Designing an antibody Fv against a DUF3717 protein

The target is a DUF3717 domain-containing protein from Burkholderiales: MELTVIQIESAINYWRNRSPATGDELRLCPQASALGGTYARMIYEHRSTVLLDEMDSTARDAWHVFQTACSAV

The starting heavy and light chains, each numbered sequentially, are: VH: EVQLVQSGAEVKKPGSSVKVSCKASGGTFNSRLASWVRQAPGQGLEWMGAIVLVIDITNYAQKFQGRVTITADESTSTAYMELSSLRSEDTAVYYCARSPEGPPPLGYWGQGTLVTVSS VL: NFMLTQPHSVSESPGKTVTISCTRSSGSIGSNYVQWYQQRPGSAPTTVIYEDSKRLSGVPDRFSGSIDSSSNSASLTISGLKTEDEADYYCQSVDNSTYNEIFGGGTKLTVL

Predicted starting complex, target first:
């Protein structure tokens, strides 16, 4: 399954919005951070898509949670 | 159509700092990367660094590590580059370049900002 | 980081064809896409070729890009040269080990 840059952006924003403003507001939650690593590589390598199987497990799990949240609505 | 408008030319003394802005205007603009490239008189293009806008991750060329800071304000569609401890060899035109939502990478370039460093 | 080496200058007559080379010093030229930028005197660079061989919308089809794995190089070919093609041309790619954007040294094209 291929994911687009736009889909990854949406997942990052989902996790950023769910992360409460803590005393350490400069730190991304683990899910946003893992998706961020995937996103940055896509941007620097000029890729428009990524395979789910190419993503690390934290990023893949974060995507699935986001996807489930969008389907439940 | 989208335009990248950079701040005006500056004359600086050695040892000072300069901060150049790059604002996107002219419609809806969603870019993923803002890159800063400079060009000394009569010379080629030299990459300084970039910021991945959604996650605010910066990457700097080794030559500028410790002297350059790249930031962005997504609410104003503006990217910034600050270069400190200026030297005469930092005299150059400074360009911002930004990717569009799709290809190509670095598809939009600002008009350039001349920074002159002289005593 | 790798380097991208271009000839310092090339020249050719109107109507002729010129090829500008861009040789990668280490690692494969095919490891990441190559872009080509045109810069006319006094102007900001503009994109001509992206993803090795794709023309930006509005770029004449007399501009073409190609990759040669055997010489570890990229090439920009301009056929039917016109005086307005007189400019500096830069190749660019990304080093995937550092994610630095690497520019070639630039080639000054003179149309005689």
């Amino acid at each position: 399954m291929e994911l687009t840059v736009i889909q990854i952006e949406s997942a990052i924003n989902y996790w950023r919005n769910r992360s409460p403003a803590t005393g350490d507001e400069l730190r991304l939650c683990p899910q946003a951070s893992a998706l961020g690593g995937t996103y940055a590589r896509m941007i620097y390598e000029h890729r428009s898509t990524v395979l789910l199987d190419e993503m690390d497990s934290t990023a893949r799990d974060a995507w699935h949670v986001f996807q489930t949240a969008c389907s439940a609505v | 159509e989208v335009q990248l408008v950079q701040s005006g030319a500056e004359v600086k003394k050695p040892g000072s700092s300069v901060k150049v802005s790059c604002k996107a205007s002219g419609g809806t603009f969603n870019s993923r990367l803002a890159s800063w490239v400079r060009q000394a008189p009569g010379q080629g293009l030299e990459w300084m660094g970039a910021i991945v806008l959604v996650i605010d991750i910066t990457n700097y060329a080794q030559k500028f590590q410790g002297r350059v800071t790249i930031t962005a304000d997504e609410s104003t569609s503006t990217a910034y580059m600050e270069l400190s401890s200026l030297r005469s060899e930092d005299t150059a035109v400074y360009y911002c370049a930004r990717s569009p939502e799709g290809p190509p990478p670095l598809g939009y370039w600002g008009q350039g900002t001349l920074v002159t460093v002289s005593s | 980081n790798f380097m991208l080496t271009q000839p310092h200058s090339v020249s050719e007559s109107p109507g002729k064809t010129v090829t500008i080379s861009c040789t990668r010093s280490s690692g494969s030229i095919g490891s990441n896409y190559v872009q080509w930028y045109q810069q006319r005197p006094g102007s900001a660079p503009t994109t001509v070729i992206y993803e090795d061989s794709k023309r930006l919308s509005g770029v004449p089809d007399r501009f073409s890009g190609s990759i040669d794995s055997s010489s570890n190089s990229a090439s920009l070919t301009i056929s039917g040269l016109k005086t307005e093609d007189e400019a500096d041309y830069y190749c660019q790619s990304v080093d995937n080990s550092t994610y630095n954007e690497i520019f070639g040294g630039g080639t000054k094209l003179t149309v005689l």

Every structure and binding outcome here is a model's prediction, not a measurement.

Problem: Could leucine in place of heavy Val54 cost the binder some of its grip?

Solution: No, the predicted grip tightens greatly. Both residues lie against target Glu9 and Tyr39 and form a backbone hydrogen bond to Arg16. Leucine also reaches target Ile12, probably burying more nonpolar surface. This design becomes the parent sequence, the one on which further swaps are made.

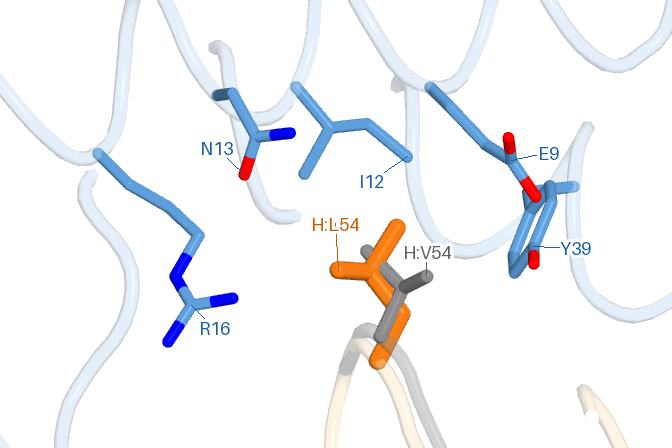
Leucine (orange) in place of heavy Val54 (gray), with target Glu9, Ile12, Arg16 and Tyr39 (blue). Each close-up shows one of several predicted models, with close polar atoms joined by dashes; the text counts only contacts that most of the models share.

Problem: What happens to binding if we go with leucine in place of light Tyr99?

Solution: Predicted binding is roughly unchanged. This CDR-L3 position still meets target Arg41, Tyr44 and Glu45 but loses its hydrogen bond to Glu45. New heavy-chain contacts with target Ala40 and Tyr44 may compensate.

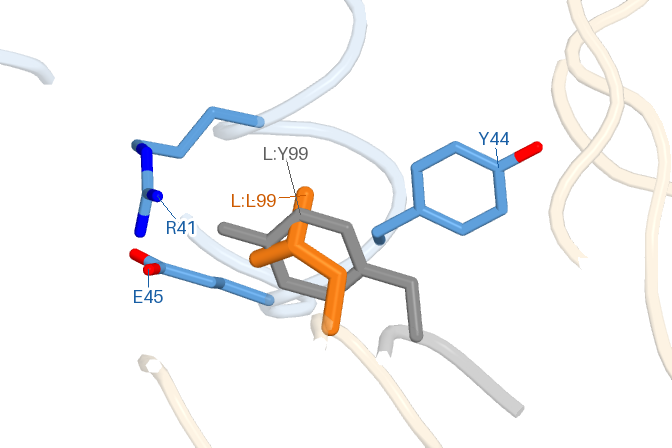
Leucine in place of light Tyr99, with target Arg41, Tyr44 and Glu45.

Problem: Is threonine in place of heavy Pro105 a gain-of-affinity swap?

Solution: No, modelled affinity is about the same. Either residue in this CDR-H3 position only grazes target His46, so little seems to be at stake.

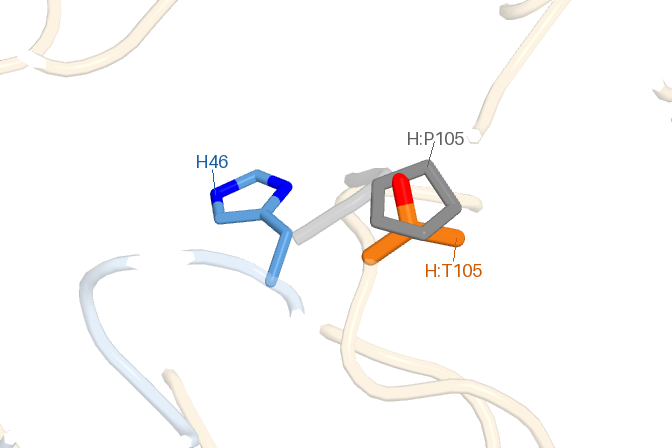
Threonine in place of heavy Pro105 near target His46, with the old binder laid onto the new pose.

Problem: If you tried glycine in place of heavy Pro103, what would you anticipate?

Solution: Essentially no change in predicted binding. The proline, also in CDR-H3, merely brushes target His46 and Arg47, and glycine makes no lasting contact.

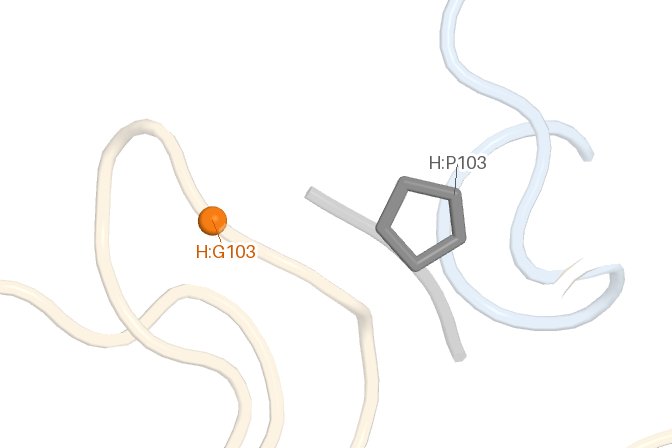
Glycine in place of heavy Pro103, with no target residue close enough to draw.

Problem: Does glutamine in place of heavy Leu54 give better affinity than the parent sequence has?

Solution: No, computed affinity is far poorer. Glutamine keeps the backbone hydrogen bond to target Arg16 and the contact with Tyr39, but loses Glu9 and Ile12. A polar amide seems ill suited to the surface that leucine covers from CDR-H2.

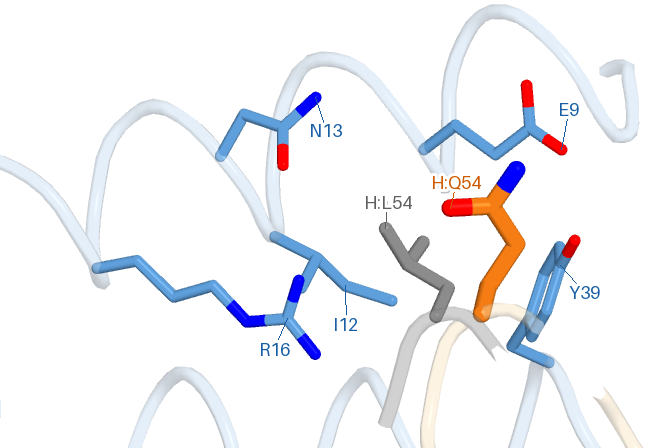
Glutamine in place of heavy Leu54, with target Glu9, Ile12, Arg16 and Tyr39.

Problem: Is binding diminished with leucine in place of heavy Arg32?

Solution: Yes, predicted binding is diminished. Leucine preserves this CDR-H1 position's contacts with target Val5 and Ile43, but cannot form arginine's salt bridge to Glu9. Heavy Glu101 also ends up near that acidic residue, which may add repulsion.

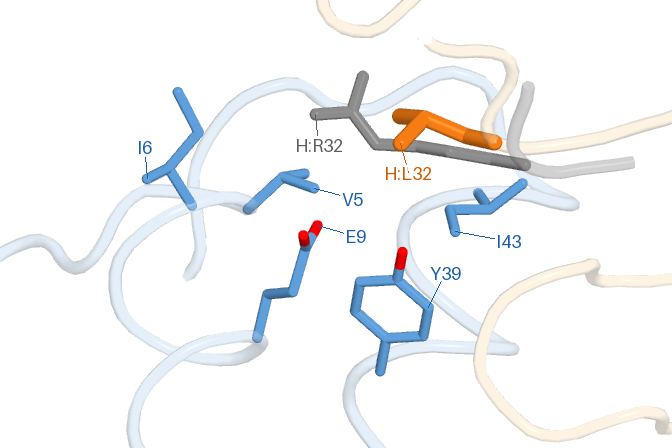
Leucine in place of heavy Arg32, with target Val5, Glu9 and Ile43.

Problem: Could arginine in place of light Asn32 loosen the binder's grip?

Solution: No, the modelled grip stays about as before. Asparagine, in CDR-L1, hardly reaches target Glu45, whereas arginine rests against it and forms a salt bridge. The cost of stripping water from both charges may cancel the attraction.

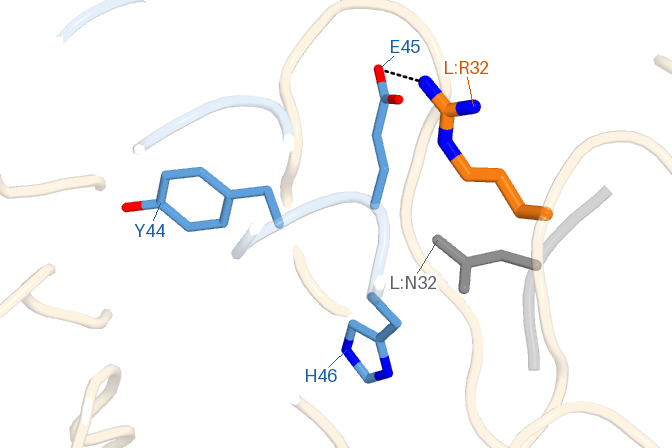
Arginine in place of light Asn32, with target Tyr44, Glu45 and His46.

Problem: What happens if we choose valine in place of light Tyr99?

Solution: Predicted binding gets weaker. Valine retains target Tyr44 but loses Arg41 and Glu45, hydrogen bond included. It is probably too short to span this stretch of helix, and new contacts elsewhere do not make up the difference.

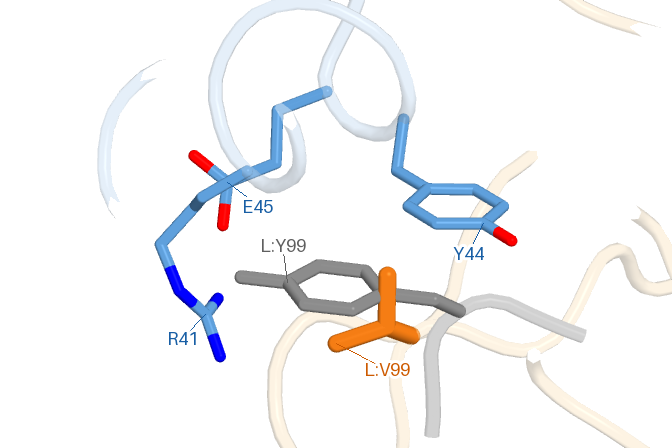
Valine in place of light Tyr99, with target Arg41, Tyr44 and Glu45.

Problem: Does serine in place of heavy Arg32 bring a gain in affinity?

Solution: No, it reduces computed affinity. Serine touches only target Ile43, giving up both Val5 and the salt bridge to Glu9. So small a side chain apparently offers nothing in exchange.

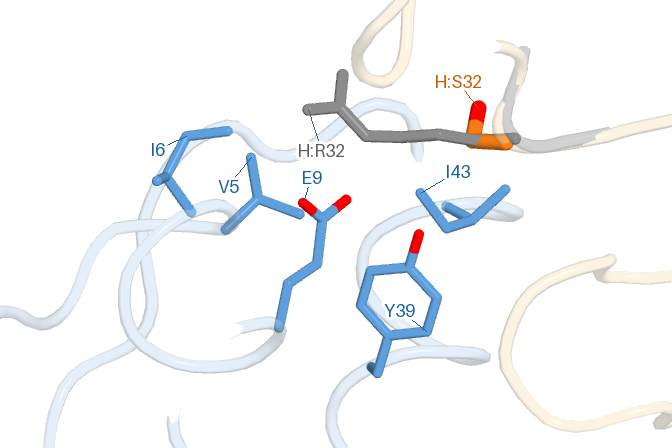
Serine in place of heavy Arg32, with target Val5, Glu9 and Ile43.

Problem: What would you expect from tyrosine in place of light Val94?

Solution: A decline in predicted binding. Valine, in CDR-L3, only skims target Tyr44, while tyrosine presses against Tyr44 and Glu45. Other contacts form too, but light Tyr99 stops packing against target Glu45, suggesting that the added ring crowds a useful neighbor.

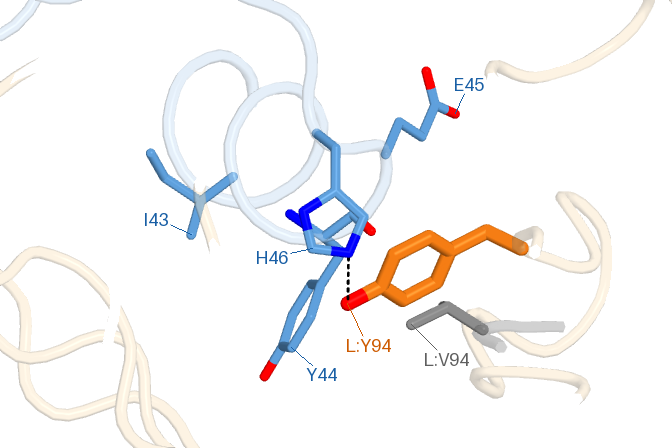
Tyrosine in place of light Val94, with target Ile43, Tyr44, Glu45 and His46.

Problem: Does phenylalanine in place of heavy Thr58 improve on the parent sequence's affinity?

Solution: No, modelled affinity is poorer. Both residues make only glancing contact with target Tyr44 from CDR-H2, so the contacts do not explain the loss.

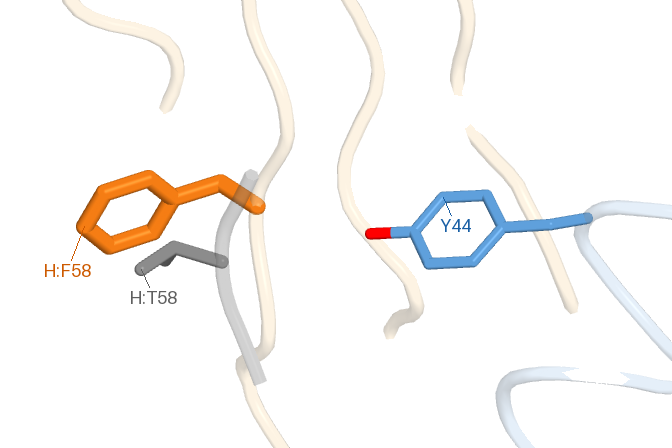
Phenylalanine in place of heavy Thr58, with target Tyr44.

Problem: Is binding diminished in the design with tryptophan in place of light Tyr99?

Solution: No, predicted binding is about level. Tryptophan covers target Arg41, Tyr44 and Glu45 and hydrogen-bonds to Glu45, as tyrosine does. It also reaches target Ala40, without evident benefit, so the parent sequence keeps tyrosine.

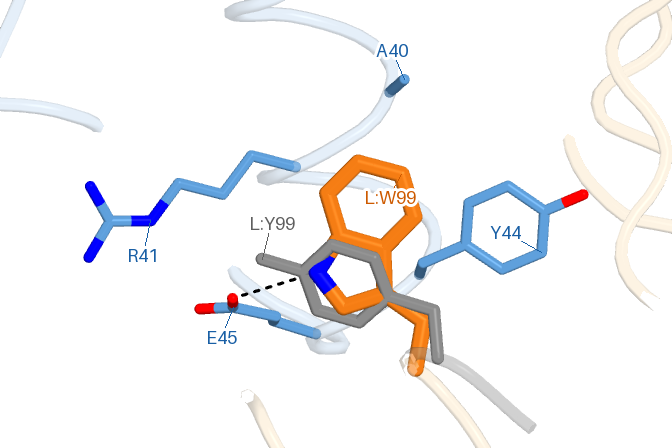
Tryptophan in place of light Tyr99, with target Ala40, Arg41, Tyr44 and Glu45.

Problem: Could tyrosine in place of heavy Arg32 cost the binder some grip?

Solution: No, the computed grip stays much the same. Tyrosine loses target Val5 and the salt bridge to Glu9, keeps Ile43 and gains Tyr39. Aromatic packing may therefore stand in for the charge pair. Arginine remains in the parent sequence.

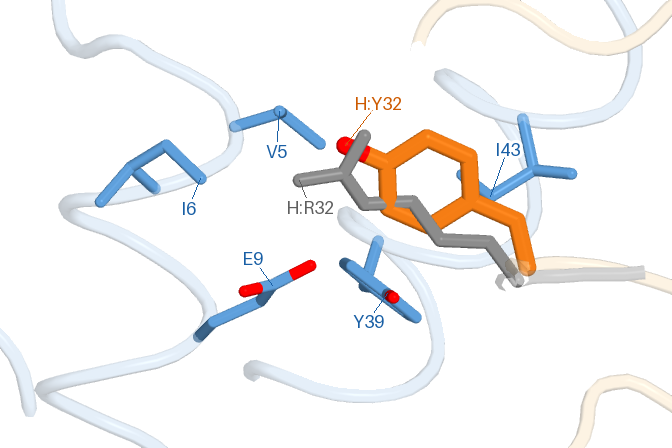
Tyrosine in place of heavy Arg32, with target Val5, Glu9, Tyr39 and Ile43.

Problem: What happens to binding with serine in place of light Asn96?

Solution: It is predicted to improve. Asparagine simply rests against target Glu45, while serine hydrogen-bonds to it, its hydroxyl plausibly well placed for the carboxylate. Light Ser31 also gains a backbone hydrogen bond to target Arg47. This CDR-L3 swap joins the parent sequence.

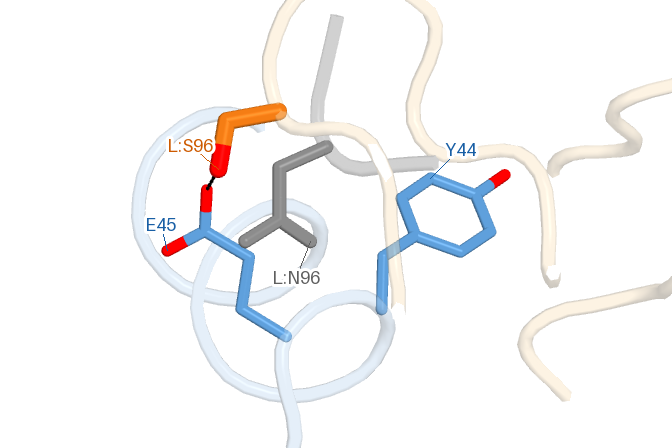
Serine in place of light Asn96, with target Tyr44 and Glu45.

Problem: Is glutamate in place of light Tyr99 a gain-of-affinity swap?

Solution: Yes, modelled affinity improves. In this parent sequence, tyrosine contacts target Arg41, Tyr44 and Glu45 but no longer hydrogen-bonds to Glu45. Glutamate keeps the latter two contacts, and heavy Val52 picks up target Ala40. Yet a negative charge beside target Glu45 should be unfavorable, so the contacts do not readily explain the gain. The swap is carried forward.

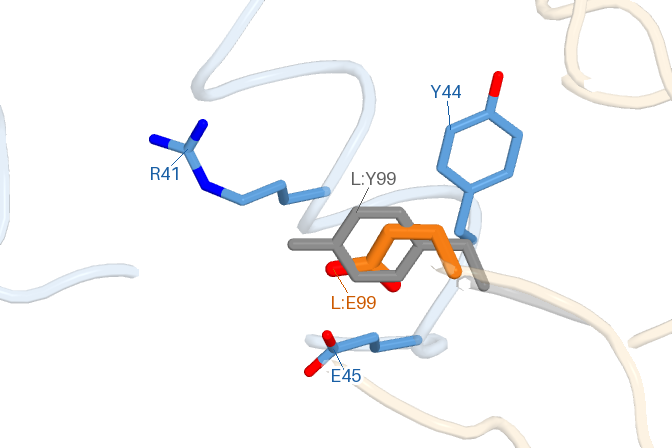
Glutamate in place of light Tyr99, with target Arg41, Tyr44 and Glu45.

Problem: If you tried glycine in place of light Glu99, what would you anticipate?

Solution: A decline in computed binding. Glycine removes the like-charge pairing, but it also loses contact with target Glu45 and scarcely reaches Tyr44. The lost packing seems to outweigh any relief from repulsion.

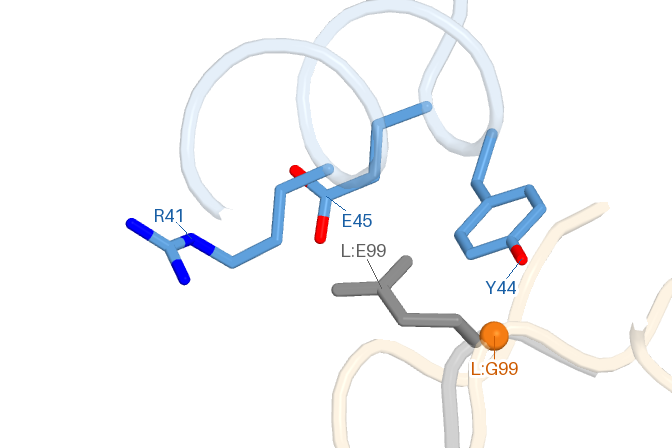
Glycine in place of light Glu99, with target Arg41, Tyr44 and Glu45.

Problem: Does arginine in place of heavy Gly102 give better affinity than the parent sequence has?

Solution: No, predicted affinity is about equal. Neither residue makes consistent contact from this part of CDR-H3, so the added charge appears to have no partner on the target.

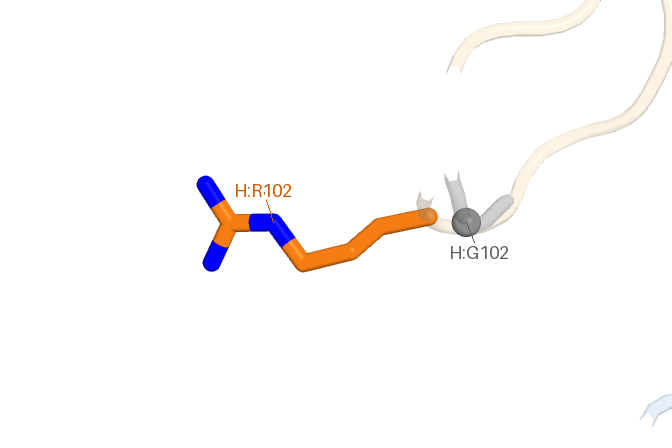
Arginine in place of heavy Gly102, with no target residue close enough to draw.

Problem: Is binding diminished with alanine in place of heavy Pro105?

Solution: No, modelled binding is essentially unchanged. Proline now sits against target His46 and alanine only grazes it, suggesting that this contact contributes little.

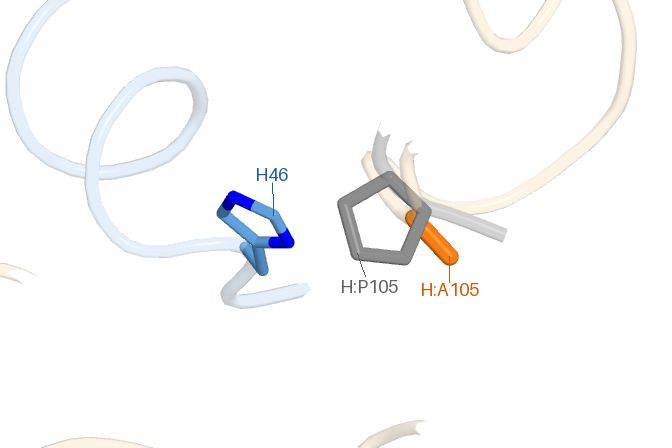
Alanine in place of heavy Pro105, with target His46.

The best design carries heavy Leu54, light Ser96 and light Glu99. It is predicted to bind far better than the start, with a confidently modelled interface. Its sequence is: VH: EVQLVQSGAEVKKPGSSVKVSCKASGGTFNSRLASWVRQAPGQGLEWMGAIVLLIDITNYAQKFQGRVTITADESTSTAYMELSSLRSEDTAVYYCARSPEGPPPLGYWGQGTLVTVSS VL: NFMLTQPHSVSESPGKTVTISCTRSSGSIGSNYVQWYQQRPGSAPTTVIYEDSKRLSGVPDRFSGSIDSSSNSASLTISGLKTEDEADYYCQSVDSSTENEIFGGGTKLTVL

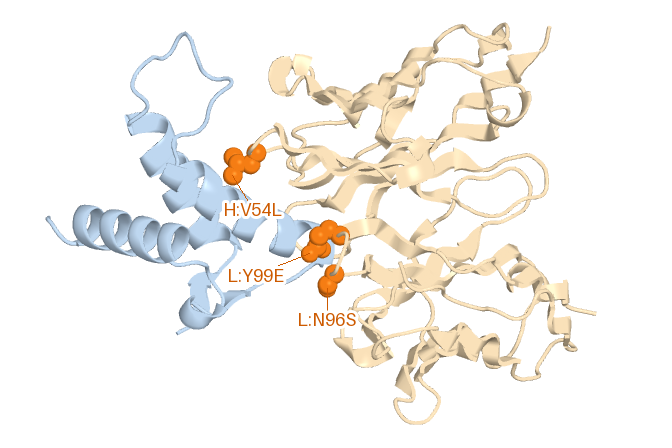
The final complex, with the target pale blue, the binder pale orange and side chains that differ from the start as orange spheres.

On the heavy chain, the predictions favor nonpolar side chains against the target's helices, above all leucine at position 54, which reaches target Ile12. Heavy Leu33, Val52 and Ile55 extend that surface over target Tyr39, Ile43 and Tyr44, although no swap tests them. Heavy position 32 does best with a large residue that either pairs with target Glu9, as arginine does, or leans on Tyr39, as tyrosine does.

On the light chain, they favor serine at position 96, hydrogen-bonded to target Glu45, and a side chain at 99 long enough to touch both target Tyr44 and Glu45. Tyrosine, leucine and tryptophan are comparable there, while glutamate, tried only alongside light Ser96, does better than tyrosine.

The predictions argue against glutamine or valine at heavy 54, leucine or serine at heavy 32, valine or glycine at light 99, and the aromatic rings tried at light 94 and heavy 58. The swaps tried in CDR-H3 make little difference either way.